# Side-chain substitutions in a minibinder against a bacterial lipocalin-type protein

The target is a bacterial protein containing a lipocalin/cytosolic fatty-acid binding domain, and the sequence used may represent only part of it. The binding site combines a partly hydrophobic helical stretch with neighboring loops. The binder is a helical miniprotein of 63 residues.

Target sequence: MQLFALILLFSSLSCCLSKEYKAVDELIIPQYMGKWYQVYKDKFDNIFQKNGICSTAEYVLGEDNIVKVLNKQITNNQYDSITGIAYYDNDDCCGYLTVELKDQSPAPYWVLELGPIVDDLYDYSIVSDNNAISLFVLARDVDRFYKLYQEQVNKSLKEFGFTKAYNRPEIMNQTNCVINN

Starting binder: NEAEEKLSDTFDVYKELVEAVLKDLEEAGGDDEEARREARRILLILYDLFLSKAQRIIEKARQ

Predicted starting complex, target first:
Amino acid sequence: MQLFALILLFSSLSCCLSKEYKAVDELIIPQYMGKWYQVYKDKFDNIFQKNGICSTAEYVLGEDNIVKVLNKQITNNQYDSITGIAYYDNDDCCGYLTVELKDQSPAPYWVLELGPIVDDLYDYSIVSDNNAISLFVLARDVDRFYKLYQEQVNKSLKEFGFTKAYNRPEIMNQTNCVINN
Amino acid sequence: NEAEEKLSDTFDVYKELVEAVLKDLEEAGGDDEEARREARRILLILYDLFLSKAQRIIEKARQ
């Protein structure tokens, strides 16, 4: 009896040092729309994002609850963009979306954490896939993110398990976002 | 050509991630059964992601 109680206590303490890896229970889509600046990225991405800086995403709610996606970045000193859609697949809800970029396979888009509402919009977002391999940390304002949210987001990323060599967060450069002529 | 460069870049990223998974496994002790199981799971996912990206690059190049 006492040994079982001790084992359960250790298991509970270990559980309290991490977050369950799941998407948010509620995502109010109109408050997620608009322009986002990417502040953190993953090591594995599609070819479009590799060597990219100044990555942004713009989401516009279209007909039939399908979100239009426009991703932009600077890659090799050129402005690049890719379009796509995001939607709920089958009976998915909440923060469990699917994104389908042009010429790419559909992929999970799991909103793991949302920032506070500022001017009717979520102020940051932590996004990954269903395996914690990809990472998009999105902010409405880059300076405000680093001033107000960076510490709590870094803590959340560790608790979600972005702590391994294969999935540690990397900074997306959002400075000097112009091409050199 | 552009497709060949994209494939090479995709393979380089895939190789880097595989090496990172193997480093994570080595740091866990290498013979830890749970760490081996996790490494296998992640490596299979990375392989599928690599194949999907490579196939899309090849298909786009044929258009």

On the target, the helical part of the site comprises Lys43, Phe44, Asn46, Ile47 and Phe48. The loops contribute Lys50, Asp103 to Ser105, Asn131, Ile133, Lys164 to Tyr166, and Arg168. The binder faces these residues with its first and second helices.

All structures here are computer models, and every effect on binding is predicted from them rather than measured. Each mutant is built on and compared with the best design so far, called the reference. Substitutions always refer to the binder.

## 1. Mutant S52D

Ser52, on the binder's second helix, only grazes the target's Ser105. S52D likely favors complex formation, and the mutant becomes the reference.

Asp52 forms a hydrogen bond with Ser105, plausibly because its carboxylate reaches farther than the serine hydroxyl and is a good acceptor. The binder's Arg56 also turns from the target's Asp103 to bond with Ser105, while binder Asp24 gains a hydrogen bond to the backbone of target Tyr166.

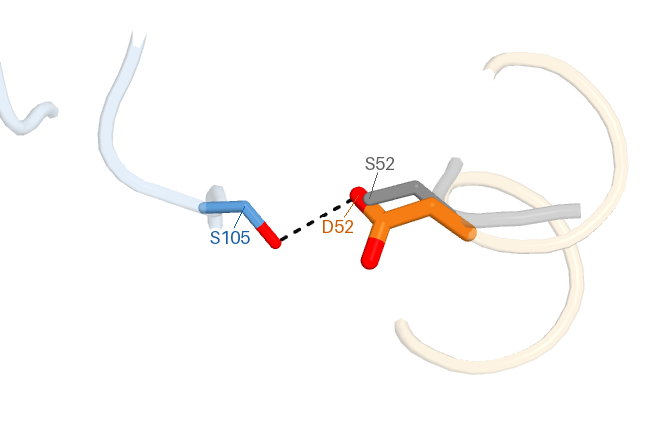
S52D beside the target's Ser105, with the old side chain in gray, the new one in orange and the target's residues in blue. Each close-up shows one of several predicted models, with close polar atoms joined by dashes; the text follows the consensus of the predictions, so the two can differ.

## 2. Mutant D24S

Asp24, on the first helix, lies against the target's Lys164 and Ala165 and hydrogen-bonds to the backbone at Ala165 and Tyr166. D24S gives a worse predicted binder, so Asp24 stays.

Ser24 merely rests on Tyr166, and the backbone bonds disappear. Serine is probably too short, and as a neutral acceptor too weak, to hold this loop as aspartate does. New packing elsewhere along the first helix does not compensate.

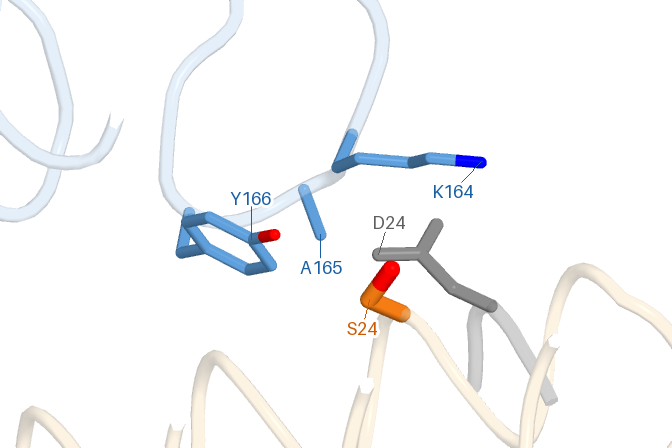
D24S with the target's Lys164, Ala165 and Tyr166.

## 3. Mutant A20T

Ala20, a turn earlier on the same helix, packs against the target's Ala165 and Tyr166. With A20T, predicted binding falls far below that of the reference, and the substitution is dropped.

Thr20 keeps these partners and adds the target's Lys43, while binder Glu38 gains a hydrogen bond to Tyr166. Added contacts therefore need not mean a better fit. A branched, partly polar side chain may crowd a space suited to a methyl group, and threonine is also less favorable in a helix.

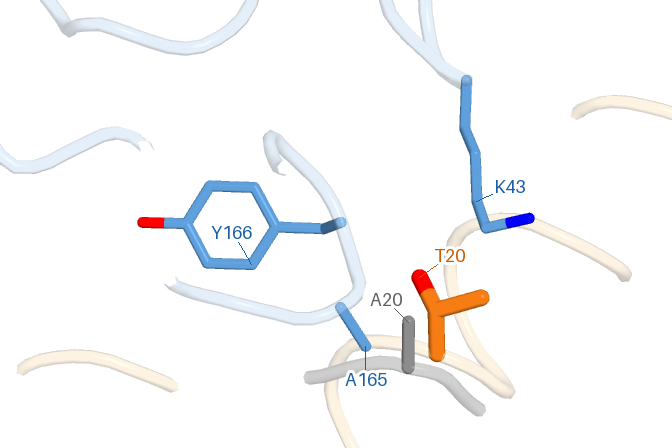
A20T with the target's Lys43, Ala165 and Tyr166.

## 4. Mutant I42F

Ile42, on the second helix, also packs against the target's Tyr166. I42F likely disfavors complex formation by a wide margin, and isoleucine is retained.

Phe42 touches both Tyr166 and Ile133 of the target, but binder Asp24 loses its bond to the Tyr166 backbone. One interpretation is that the rigid ring is too bulky and disturbs the seating of the tyrosine's loop.

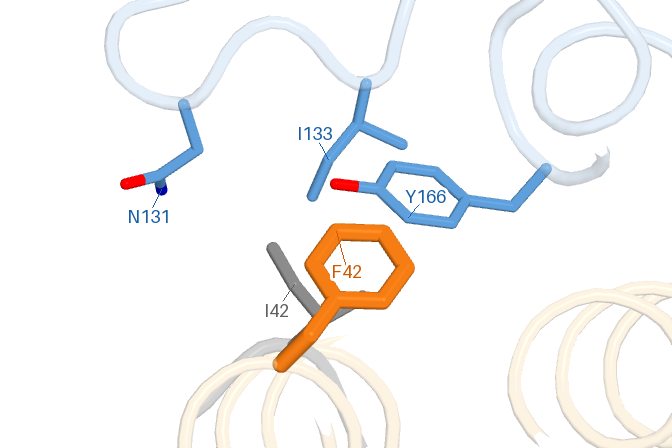
I42F with the target's Asn131, Ile133 and Tyr166.

## 5. Mutant D24N, R56Q

This mutant replaces Asp24, which bonds to the target backbone at Ala165 and Tyr166, and Arg56, which bonds to the target's Ser105. Together, D24N and R56Q make a worse binder in the prediction, and neither is kept.

The binder shifts on the target. Asn24 contacts Lys164 and Tyr166 without the backbone bonds, and Gln56 only brushes Phe48. Binder Asp52 loses its bond to Ser105, and binder Lys60 its salt bridge with Asp103, although binder Glu38 now pairs with Lys164 and bonds to Tyr166. Removing charges at both ends of the interface may loosen the original placement, but the effects cannot be separated.

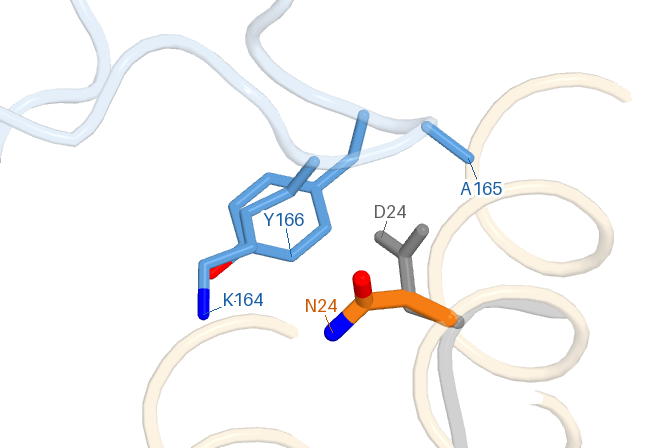
D24N with the target's Lys164, Ala165 and Tyr166.

## 6. Mutant V21L

Val21, on the first helix, packs against the target's Tyr166. V21L leaves predicted binding about level with the reference, which keeps valine.

Leu21 meets the same tyrosine, and binder Ile42 picks up contact with the target's Ile133. This position appears to have room for a slightly larger aliphatic side chain without rewarding it.

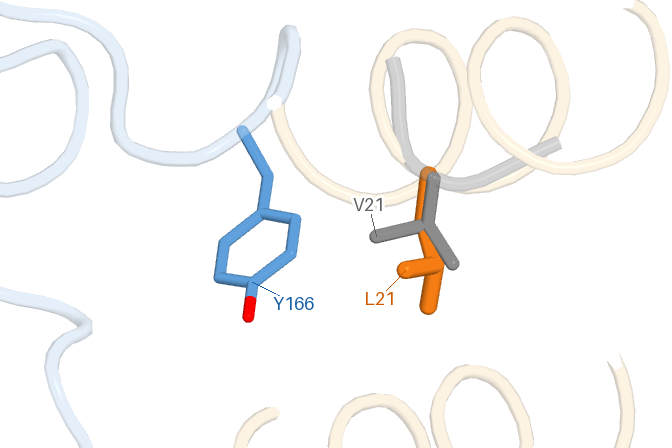
V21L with the target's Tyr166.

## 7. Mutant E38M

Glu38, on the second helix, makes only marginal contact with the target's Tyr166. E38M likely disfavors complex formation and is not carried forward.

Met38 is just as marginal, so the contacts do not explain the decline. Possibly the glutamate's charge is useful at longer range, near the target's Lys164.

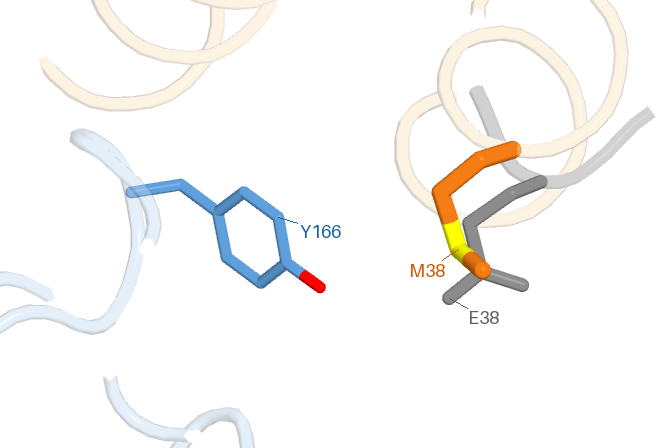
E38M with the target's Tyr166.

## 8. Mutant I45K, L46H

On the second helix, Ile45 packs against the target's Asn131 and Ile133, and Leu46 against its Phe44 and Ile133. I45K with L46H yields a far worse predicted binder, and both are discarded.

The model cannot place this mutant reliably, so no new contacts can be described. Burying charged or polar groups against a largely hydrophobic patch is presumably costly, although either substitution could be mainly responsible.

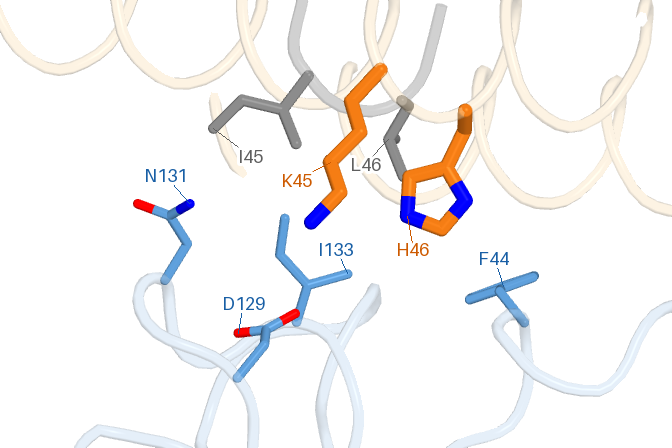
I45K and L46H with the target's Phe44, Asp129, Asn131 and Ile133.

## 9. Mutant K53L, R56Y

Farther along the second helix, Lys53 lies against the target's Ile47 and Phe48, and Arg56 bonds to its Ser105. With K53L and R56Y, computed binding is essentially flat, and the reference stands.

Leu53 keeps the lysine's partners. Tyr56 spreads over Asp103, Gln104 and Ser105 and bonds to the Gln104 backbone. However, binder Asp52 loses its bond to Ser105, and binder Arg41 its bond to the target's Asn131. The gains and losses may roughly cancel.

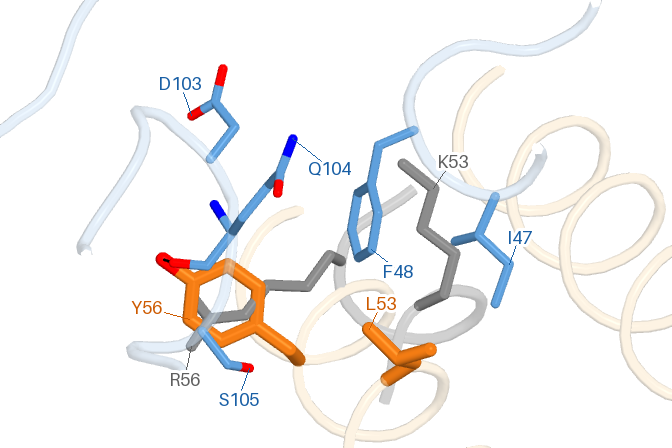
R56Y and K53L with the target's Ile47, Phe48, Asp103, Gln104 and Ser105.

## 10. Mutant I45M

Here Ile45, which rests on the target's Asn131 and Ile133, is replaced alone. I45M likely works against complex formation, so isoleucine remains.

Met45 touches the same residues, and binder Lys53 gains contact with the target's Phe44, leaving no obvious structural cause. Taken with mutant 8, the result suggests a preference for a compact hydrophobic side chain over a long, flexible one.

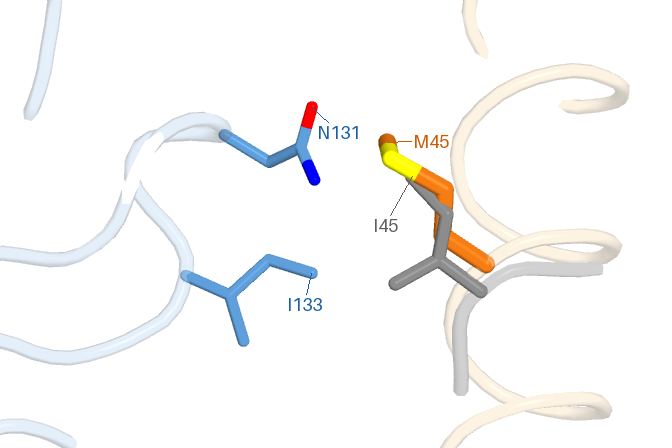
I45M with the target's Asn131 and Ile133.

## 11. Mutant D9H, R62K

Asp9, early in the first helix, forms a salt bridge with the target's Lys50. Arg62, near the binder's C-terminus, has no persistent target contact. D9H with R62K gives a better predicted binder, and this mutant, which retains Asp52, becomes the reference.

His9 packs against Lys50 and hydrogen-bonds to the backbone of the target's Asn46, while Lys62 remains uninvolved. Binder Lys53 also gains a bond to the target's Gln104. A ring that both packs and bonds may be worth more than a salt bridge, which competes with water. Neither substitution is tested alone, however, so the gain belongs to the pair.

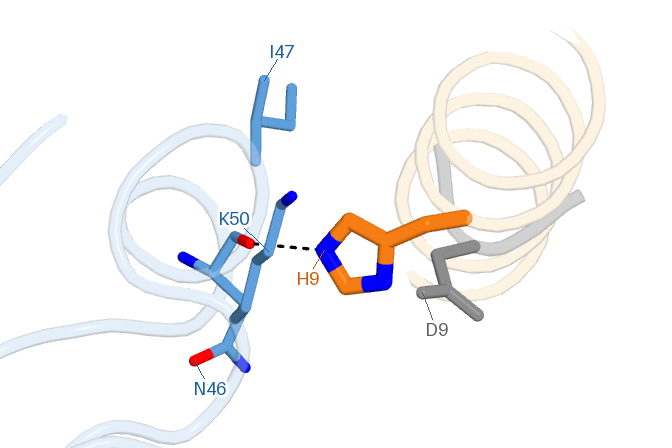
D9H with the target's Asn46, Ile47 and Lys50.

## 12. Mutant R56N

In the new reference, Arg56 only skims the target's Asp103, Gln104 and Ser105. R56N leaves expected binding about the same and is not adopted.

Asn56 bonds to Ser105, while contact with the target's Ile133 passes from binder Leu46 to Ile42. A shorter, neutral amide can apparently stand in for arginine beside this polar loop.

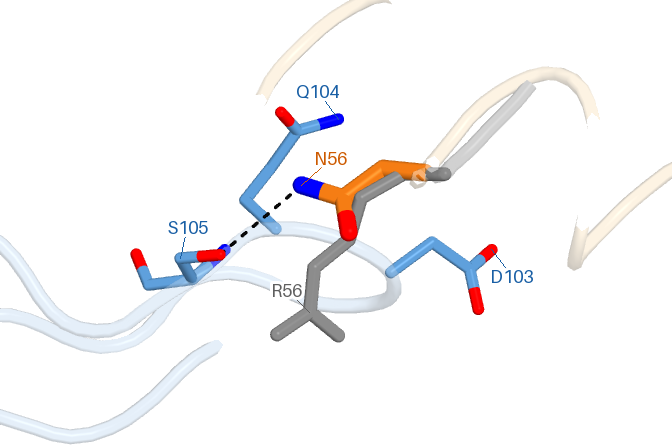
R56N with the target's Asp103, Gln104 and Ser105.

## 13. Mutant K23E

Lys23, on the first helix, has no lasting contact with the target. K23E likely leaves complex formation about unaffected, and the reference is unchanged.

Glu23 just reaches the target's Ala165. Elsewhere, binder Phe50 gains packing against Phe44 and Ile47, and binder Arg56 bonds to the Asp103 backbone, without net benefit. The tolerated charge reversal is consistent with a position facing mostly solvent.

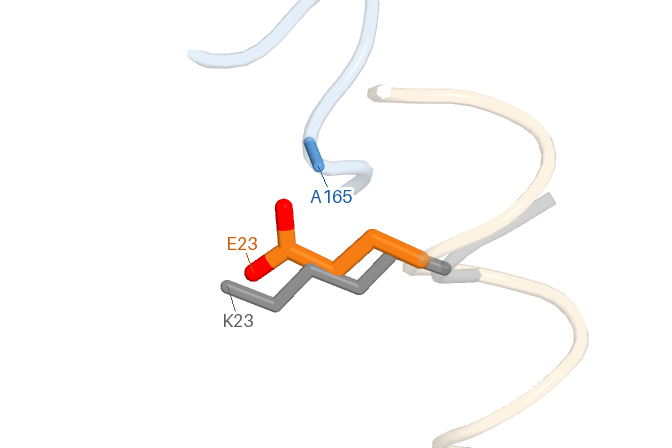
K23E with the target's Ala165.

## 14. Mutant D24E

Asp24 still packs against the target's Lys164 and Ala165 and bonds to the backbone at Ala165 and Tyr166. D24E produces a far worse binder in the prediction and is rejected.

Glu24 keeps the charge and the Ala165 bond, but only packs against Tyr166. Binder Lys53 loses its bond to Gln104, and contact with Ile133 again passes from Leu46 to Ile42. The extra methylene probably misplaces the carboxylate. With the serine and asparagine mutants, this suggests that the loop needs aspartate's particular combination of length and chemistry.

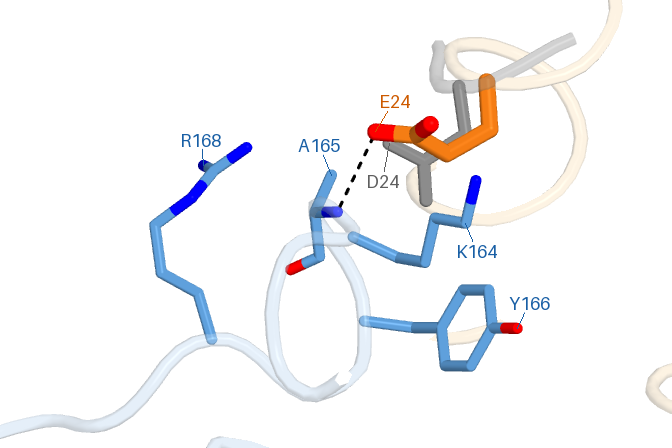
D24E with the target's Lys164, Ala165, Tyr166 and Arg168.

## 15. Mutant R56S

Arg56, in light contact with the target's loop from Asp103 to Ser105, is now changed to serine. R56S lowers predicted binding relative to the reference, so arginine stays.

Ser56 bonds to the Asp103 backbone, while binder Lys53 loses its bond to Gln104 and gains packing against Phe48. Since asparagine is tolerated here, loss of charge alone is an unlikely explanation. Serine may be too small to support the surrounding arrangement.

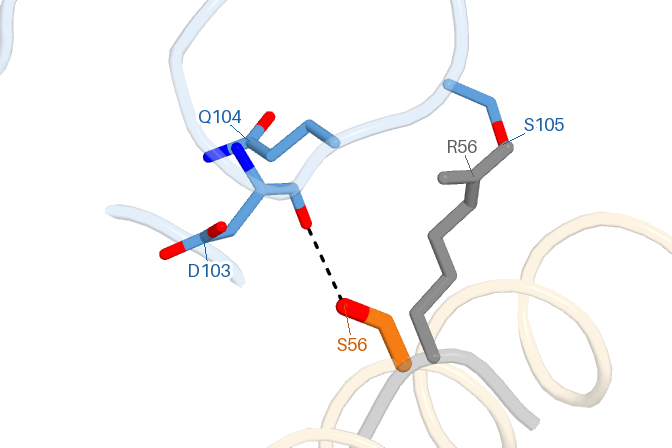
R56S with the target's Asp103, Gln104 and Ser105.

## What the target wants from a binder

The best design overall is mutant 11, carrying D9H, S52D and R62K. It is predicted to bind far better than the starting design, and its interface is modelled with confidence.

Final binder: NEAEEKLSHTFDVYKELVEAVLKDLEEAGGDDEEARREARRILLILYDLFLDKAQRIIEKAKQ

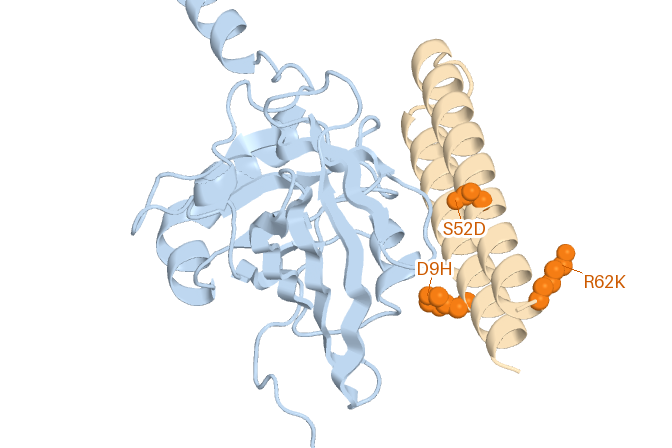
The whole final complex, with the target in pale blue, the binder in pale orange and the side chains that differ from the start as orange spheres.

The predictions favor a closely fitted hydrophobic center. Around the target's Tyr166, the binder does best with a small alanine at 20, valine or leucine at 21, and isoleucine at 42. Binder Ile45 and Leu46 cover the target's Ile133. Binder Val13, Leu17 and Leu49 cover the helical patch around Phe44 and Ile47, although these positions are not varied.

Around this center, the models favor precisely placed polar groups on the binder: Asp24 for the backbone of Ala165 and Tyr166, Asp52 for Ser105, and His9, tested only alongside Lys62, for Asn46 and Lys50. Binder Glu16, Arg41, Lys53 and Lys60 complete the rim, pairing with the target's Lys43, Asn131, Gln104 and Asp103, respectively. Position 23 accepts either charge, and position 56 accepts arginine or asparagine.

The predictions argue against extra bulk at 20 or 42, polar residues at 45 and 46 together, methionine at 38 or 45, and serine at 56. They also disfavor each replacement tried for Asp24, even the chemically similar glutamate.